A minibinder for ubiquitin-related modifier 1

The binder covers a surface of ubiquitin-related modifier 1, from Sordariomycetes fungi, where strands present leucine and valine side chains. Beside this nonpolar patch lie an acidic loop and helix, and the start of the C-terminal tail.

Target sequence: MPSDPAASSAASQAAVAPPTSHTAAAAAAAPPPSDKQQTPTLSIVVEFSGGLEMLFSHQTRHQLALPSTDDQGSPANIAFLIDYLCRHTMKDARKDLFVLDGNLRPGILVLINDADWELEGEEEYVIQPGDNILFVSTLHGG

The binder has 66 residues and meets this surface mainly through its second and third helices.

Starting binder: RKEIEEEIRRYLIRVMGLSESVADKFVSILKNGGSEVSRRLAERLKEIAKNYDPDEFYELLEEIVQ

The predicted pose of the binder on its target:
Amino acid sequence: MPSDPAASSAASQAAVAPPTSHTAAAAAAAPPPSDKQQTPTLSIVVEFSGGLEMLFSHQTRHQLALPSTDDQGSPANIAFLIDYLCRHTMKDARKDLFVLDGNLRPGILVLINDADWELEGEEEYVIQPGDNILFVSTLHGG
Amino acid sequence: RKEIEEEIRRYLIRVMGLSESVADKFVSILKNGGSEVSRRLAERLKEIAKNYDPDEFYELLEEIVQ
Repeated sequence: MPSDPAASSAASQAAVAPPTSHTAAAAAAAPPPSDKQQTPTLSIVVEFSGGLEMLFSHQTRHQLALPSTDDQGSPANIAFLIDYLCRHTMKDARKDLFVLDGNLRPGILVLINDADWELEGEEEYVIQPGDNILFVSTLHGG
Repeated sequence: RKEIEEEIRRYLIRVMGLSESVADKFVSILKNGGSEVSRRLAERLKEIAKNYDPDEFYELLEEIVQ
């Protein structure tokens, strides 16, 4: 009685039921839970002018709690901030007014605490708590 | 000197489209210069302004960073 049909249907199910492992791949659970401790954040201000604010809810000043590290565990720098702004803060689909080919659009000025970012290391400047980062576009049309 | 500051401020707002607060910040940075910070900002502004008929603006920038 238990041996017959149950065994054969068990066999046929074996191939199907284990797609759980397939869900386990959704274990994209790759969330490294053991270290699910929240990433410390940096309290910073980001400002936009020259029309860029249109991409960001028409707000010129944004108080952000920026993750202190990127996805690779490296300290958050300006490149990370630019990507973060595009992914999480931008509310307009015209991303190319801000970045081109993964880089800040030419013609956008960046000040880090009032200093042109060239003096601070540009994209590689590691962001500090309390920083003020200003992005200014001066070109649209013309 | 203050006339130079106001002319730069006006250019930043009216020609480059900056907000008043950002224009005031830029003027302050340029004024307090003679340092690398102010001169670098002036050079950056010159590069941007070449698309906006910059001749008077270049002269104003040179004056204010002195």

Effects on binding are judged by computer, so all structures and outcomes here are predictions rather than measurements. Each mutant is made from, and compared with, the best design so far, called the parent. Replacements are always in the binder, and the residues they touch belong to the target.

The first mutant combines Ile29Phe and Arg40Met. Ile29, in helix 2, rests against target Asp114, while Arg40, in helix 3, touches Asp116 and Leu119 and forms a salt bridge with Glu118. The modelled interface deteriorates sharply. No reliable binding arrangement emerges, and either the added bulk or the lost charge could be responsible.

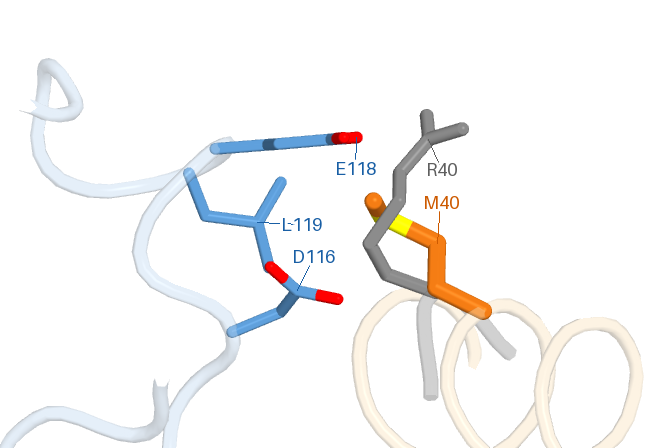
Arg40Met, with the old side chain gray, the new one orange, and target Asp116, Glu118 and Leu119 blue. The close-ups each come from a single predicted structure, whose polar contacts are dashed; the text goes by what most predictions agree on, which may be fewer bonds.

Val22Asn and Lys25Tyr both alter helix 2. Val22 sits on target Ser49 and Leu134, and Lys25 touches Leu134 while pairing with Asp114. Here the modelled interface deteriorates greatly, leaving the binder's placement uncertain. A polar amide beside leucine and a missing salt bridge are both plausible costs.

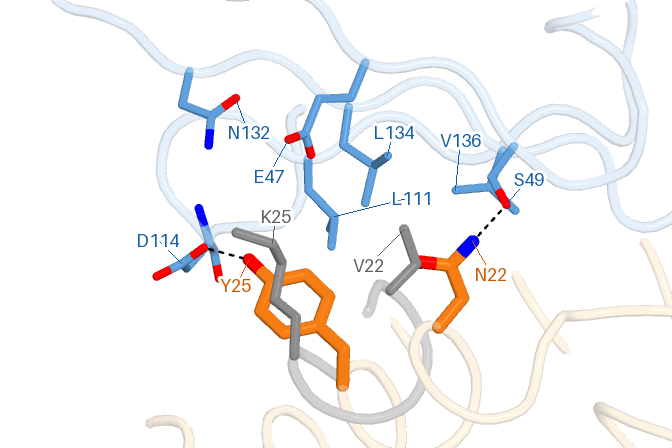
Val22Asn and Lys25Tyr near target Ser49, Asp114 and Leu134.

Next come Leu18Pro and Val22Phe. Leu18, in the loop before helix 2, contacts target Val136, with Val22 nearby on Ser49 and Leu134. The result is a severe deterioration of the modelled interface, with no dependable pose. Proline may distort the loop, or phenylalanine may crowd the target's strands.

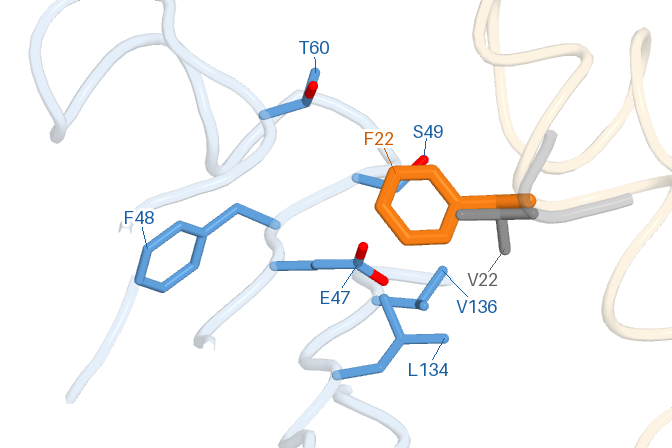
Val22Phe beside target Ser49, Leu134 and Val136.

Ile29Met changes only the residue lying against target Asp114. The modelled interface deteriorates. Methionine keeps that contact and also reaches Leu111, so touching more of the target is not enough. Its flexible chain may fit less well than the branched isoleucine.

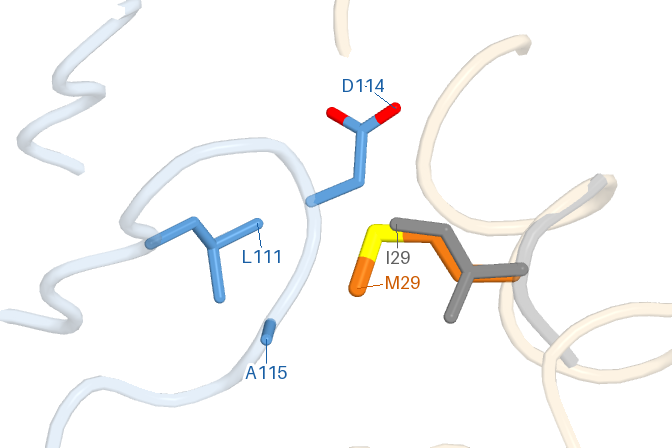
Ile29Met with target Leu111, Asp114 and Ala115.

Arg44Ala shortens a helix 3 residue that lies across target Leu109 and makes salt bridges to Asp116 and Glu118. The modelled interface deteriorates steeply, and the binder can no longer be placed with confidence. Arginine probably suits this boundary because its hydrocarbon stem covers leucine while its charged tip meets the acids.

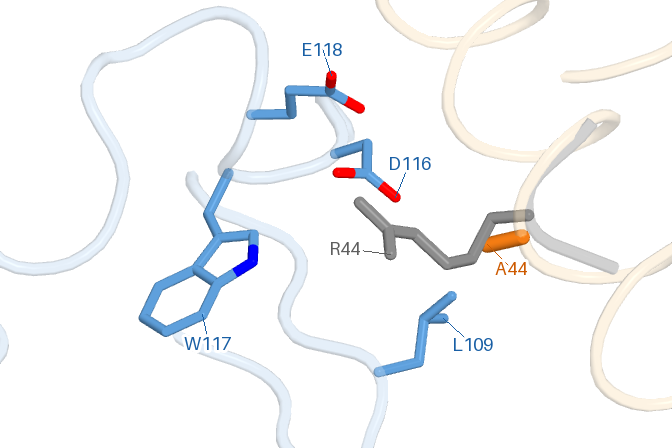
Arg44Ala laid onto the parent's pose, near target Leu109, Asp116 and Glu118.

Pro54Ala falls in the loop after helix 3, where proline makes no lasting contact with the target. The modelled interface improves greatly, and this mutant becomes the parent. Alanine has no steady partner either, while binder Leu18 leaves Val136 and binder Ile48 leaves Leu109. The contacts do not explain the gain.

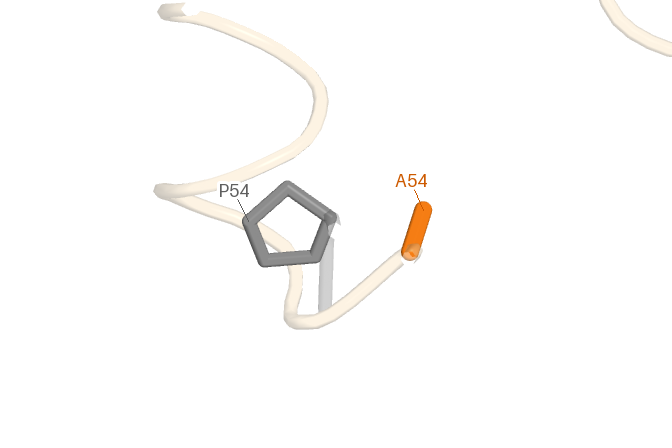
Pro54Ala, with no target residue close enough to draw.

Arg44Tyr puts an aromatic ring where arginine spans target Leu109, Asp116 and Glu118. A large deterioration of the modelled interface follows. Tyrosine stays on Leu109 and hydrogen-bonds to the Gly107 backbone, but the salt bridges vanish, as does binder Tyr52's hydrogen bond to the Thr138 backbone. A neutral hydrogen bond apparently cannot stand in for the charge pairing.

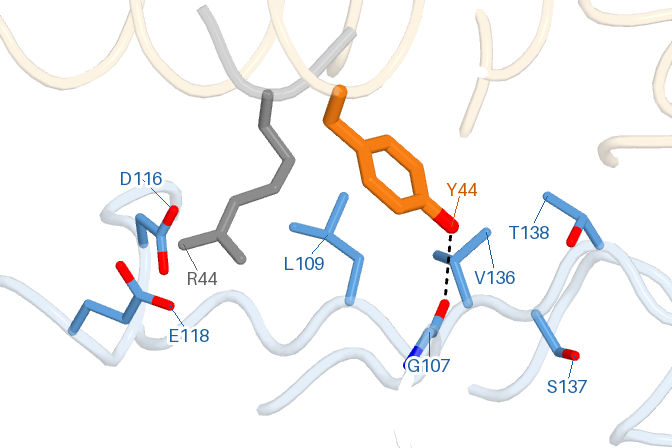
Arg44Tyr among target Gly107, Leu109, Asp116 and Glu118.

Arg40Ser trims the side chain that touches target Asp116 and Leu119 and pairs with Glu118. With this replacement, the modelled interface deteriorates. Serine hydrogen-bonds to Asp116 and retains Leu119, and binder Met16 and Ile48 pick up Thr138 and Leu109, respectively. Losing the Glu118 salt bridge likely outweighs these additions.

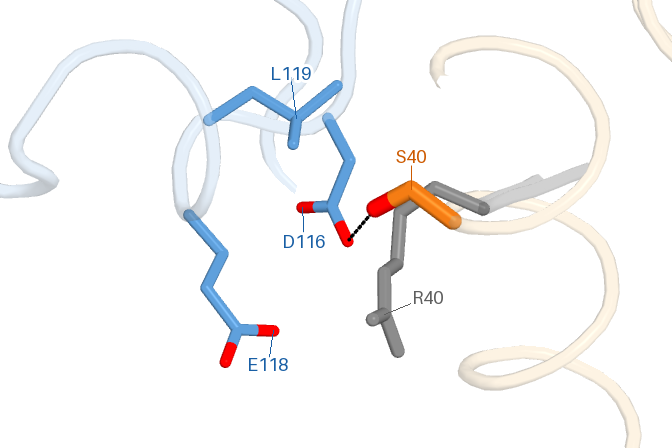
Arg40Ser facing target Asp116, Glu118 and Leu119.

Arg44Val and Ile48Gly change successive turns of helix 3, where Arg44 engages target Leu109, Asp116 and Glu118, and Ile48 meets Thr138. The modelled interface deteriorates heavily. Valine keeps only Leu109, and glycine hardly reaches Thr138. Lost charge, thinner packing and glycine's tendency to loosen helices could all contribute.

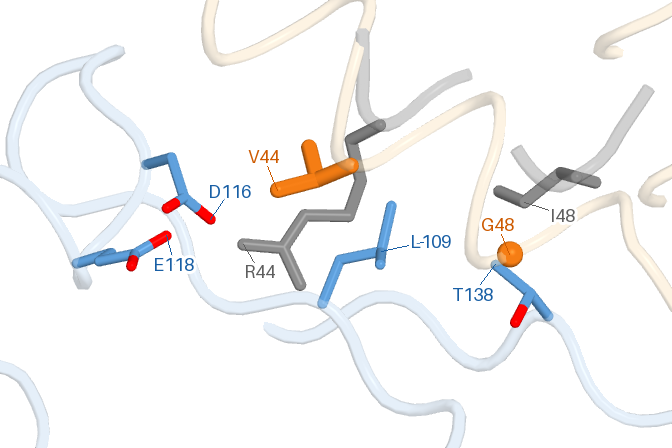
Arg44Val and Ile48Gly with target Leu109, Asp116, Glu118 and Thr138.

Ile29Tyr exchanges the isoleucine on target Asp114 for an aromatic residue. The modelled interface deteriorates drastically, leaving no trustworthy contacts to read. The ring may be too large for this site.

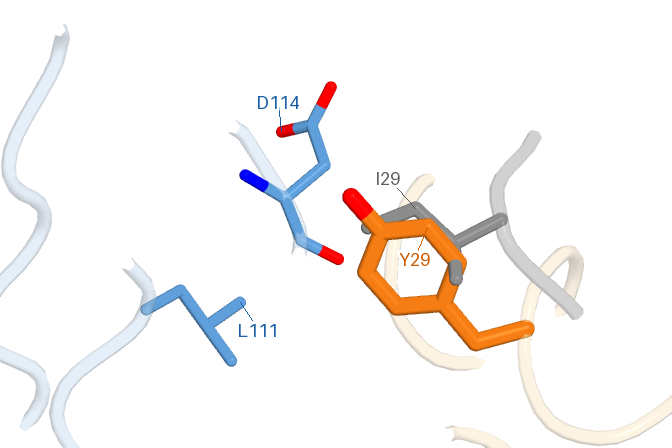
Ile29Tyr next to target Leu111 and Asp114.

Ile29Val takes one carbon from the same side chain against target Asp114. This mutant's modelled interface deteriorates. Valine still touches Asp114, so the contacts offer no clear cause. Taken with methionine and tyrosine, the result suggests a site sensitive to both size and shape.

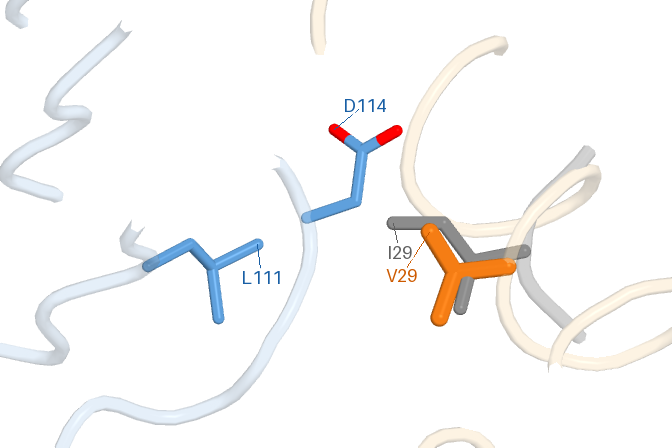
Ile29Val next to target Leu111 and Asp114.

Another mutant pairs Val15Thr with Ile29Tyr. Val15, in helix 1, has no persistent target partner, whereas Ile29 has Asp114. The modelled interface deteriorates sharply, and the docking is uncertain. Tyrosine alone behaves similarly, so little can be inferred about threonine.

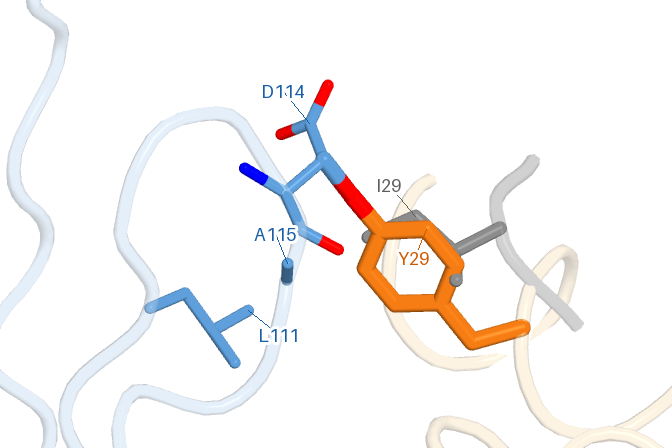
Ile29Tyr near target Leu111, Asp114 and Ala115.

Ile48Met alters the helix 3 residue resting on target Thr138. The modelled interface improves, and the replacement is carried forward. Methionine reaches Leu109, Val136 and Ser137 as well as Thr138. Its longer, unbranched chain probably fills this space better, enough to offset binder Lys25 losing its packing against Asp114 and binder Tyr52 its hydrogen bond to Thr138.

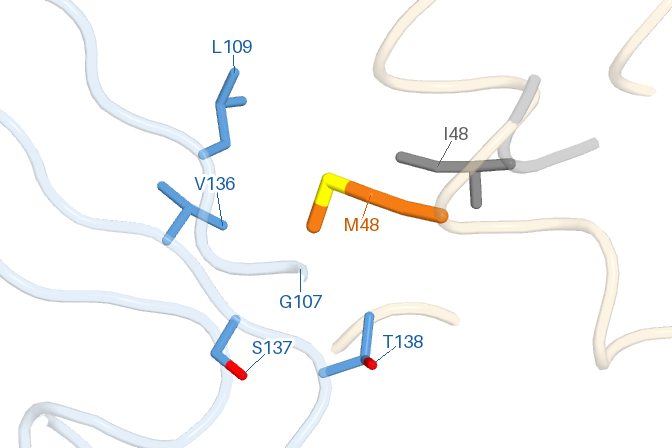
Ile48Met with target Leu109, Val136, Ser137 and Thr138.

Glu36Ile and Arg40Ser come together in helix 3. Glu36 leans on target Leu119, while Arg40 touches Asp116 and pairs with Glu118. The modelled interface deteriorates. Both new residues contact Leu119, and serine hydrogen-bonds to Asp116. As with Arg40Ser alone, the missing salt bridge is a likely cause.

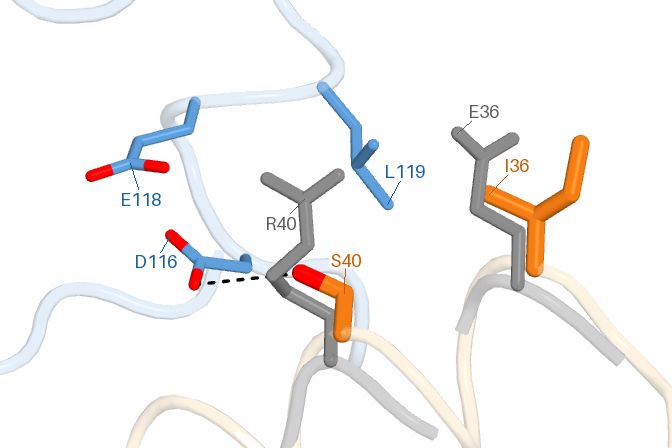
Glu36Ile and Arg40Ser opposite target Asp116, Glu118 and Leu119.

Arg1Ser accompanies Arg40Lys. Arg1 makes no steady target contact, while Arg40 meets Asp116 and Glu118. The modelled interface improves, so both replacements enter the parent. Ser1 likewise has no steady partner, but lysine preserves the Glu118 salt bridge and lies against Asp116, Glu118 and Leu119. Binder Tyr52 also gains His140. Keeping the charge with a closer fit may help, although neither replacement is tested alone.

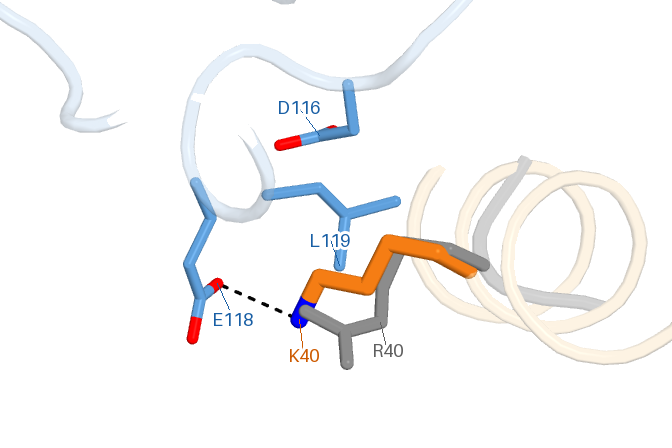
Arg40Lys beside target Asp116, Glu118 and Leu119.

Phe26Leu is combined with Glu36Ile. Phe26, in helix 2, covers target Leu109, Leu111 and Leu134, and Glu36 touches Leu119. Together they improve the modelled interface and are kept. Leu26 contacts only Leu109, and Ile36 stays on Leu119. Elsewhere, binder Leu18 regains Val136, binder Leu41 reaches Leu109, and binder Lys25 trades Leu134 for a hydrogen bond to Asn132, while Tyr52 leaves His140. The smaller leucine may let its neighbors settle differently, and isoleucine removes a negative charge near an acidic patch, but their contributions cannot be separated.

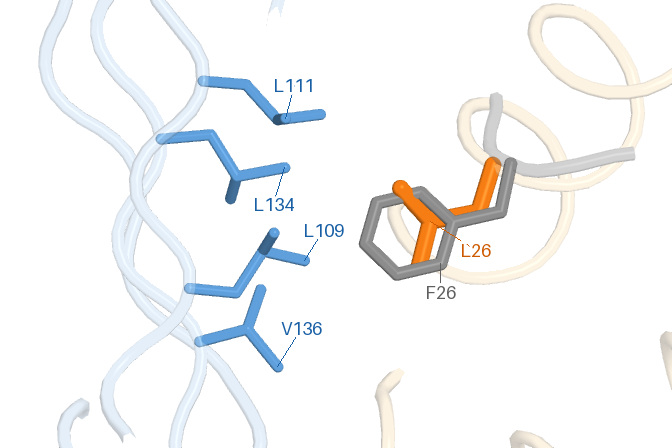
Phe26Leu over target Leu109, Leu111, Leu134 and Val136.

This mutant is the best design overall, carrying Arg1Ser, Phe26Leu, Glu36Ile, Arg40Lys, Ile48Met and Pro54Ala. Its modelled interface is greatly improved over the start and is predicted with confidence.

Final binder: SKEIEEEIRRYLIRVMGLSESVADKLVSILKNGGSIVSRKLAERLKEMAKNYDADEFYELLEEIVQ

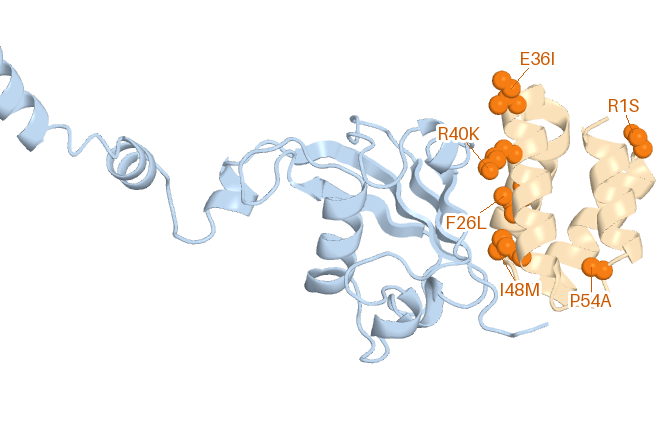
The final complex, with the target pale blue, the binder pale orange, and side chains that differ from the start as orange spheres.

The predictions favor a binder that brings positive charge to the target's acids. Arg44 pairs with target Asp116 and Glu118, Lys40 with Glu118, and Lys25 with Glu47 and Asp114. Position 44 gives the strongest evidence, since every neutral replacement tried there comes with a large predicted loss.

Across the target's strands and the start of its tail, the favored side chains are nonpolar: binder Leu18, Val22, Leu26 and Leu41, with the long Met48 stretching from target Leu109 to Thr138. Isoleucine is preferred at binder position 29 and accommodated at 36, and alanine does much better than proline at 54 despite having no steady contact. The predictions argue against removing the charge at 40 or 44, placing an aromatic ring at 29, and accepting a new hydrogen bond at the price of these salt bridges.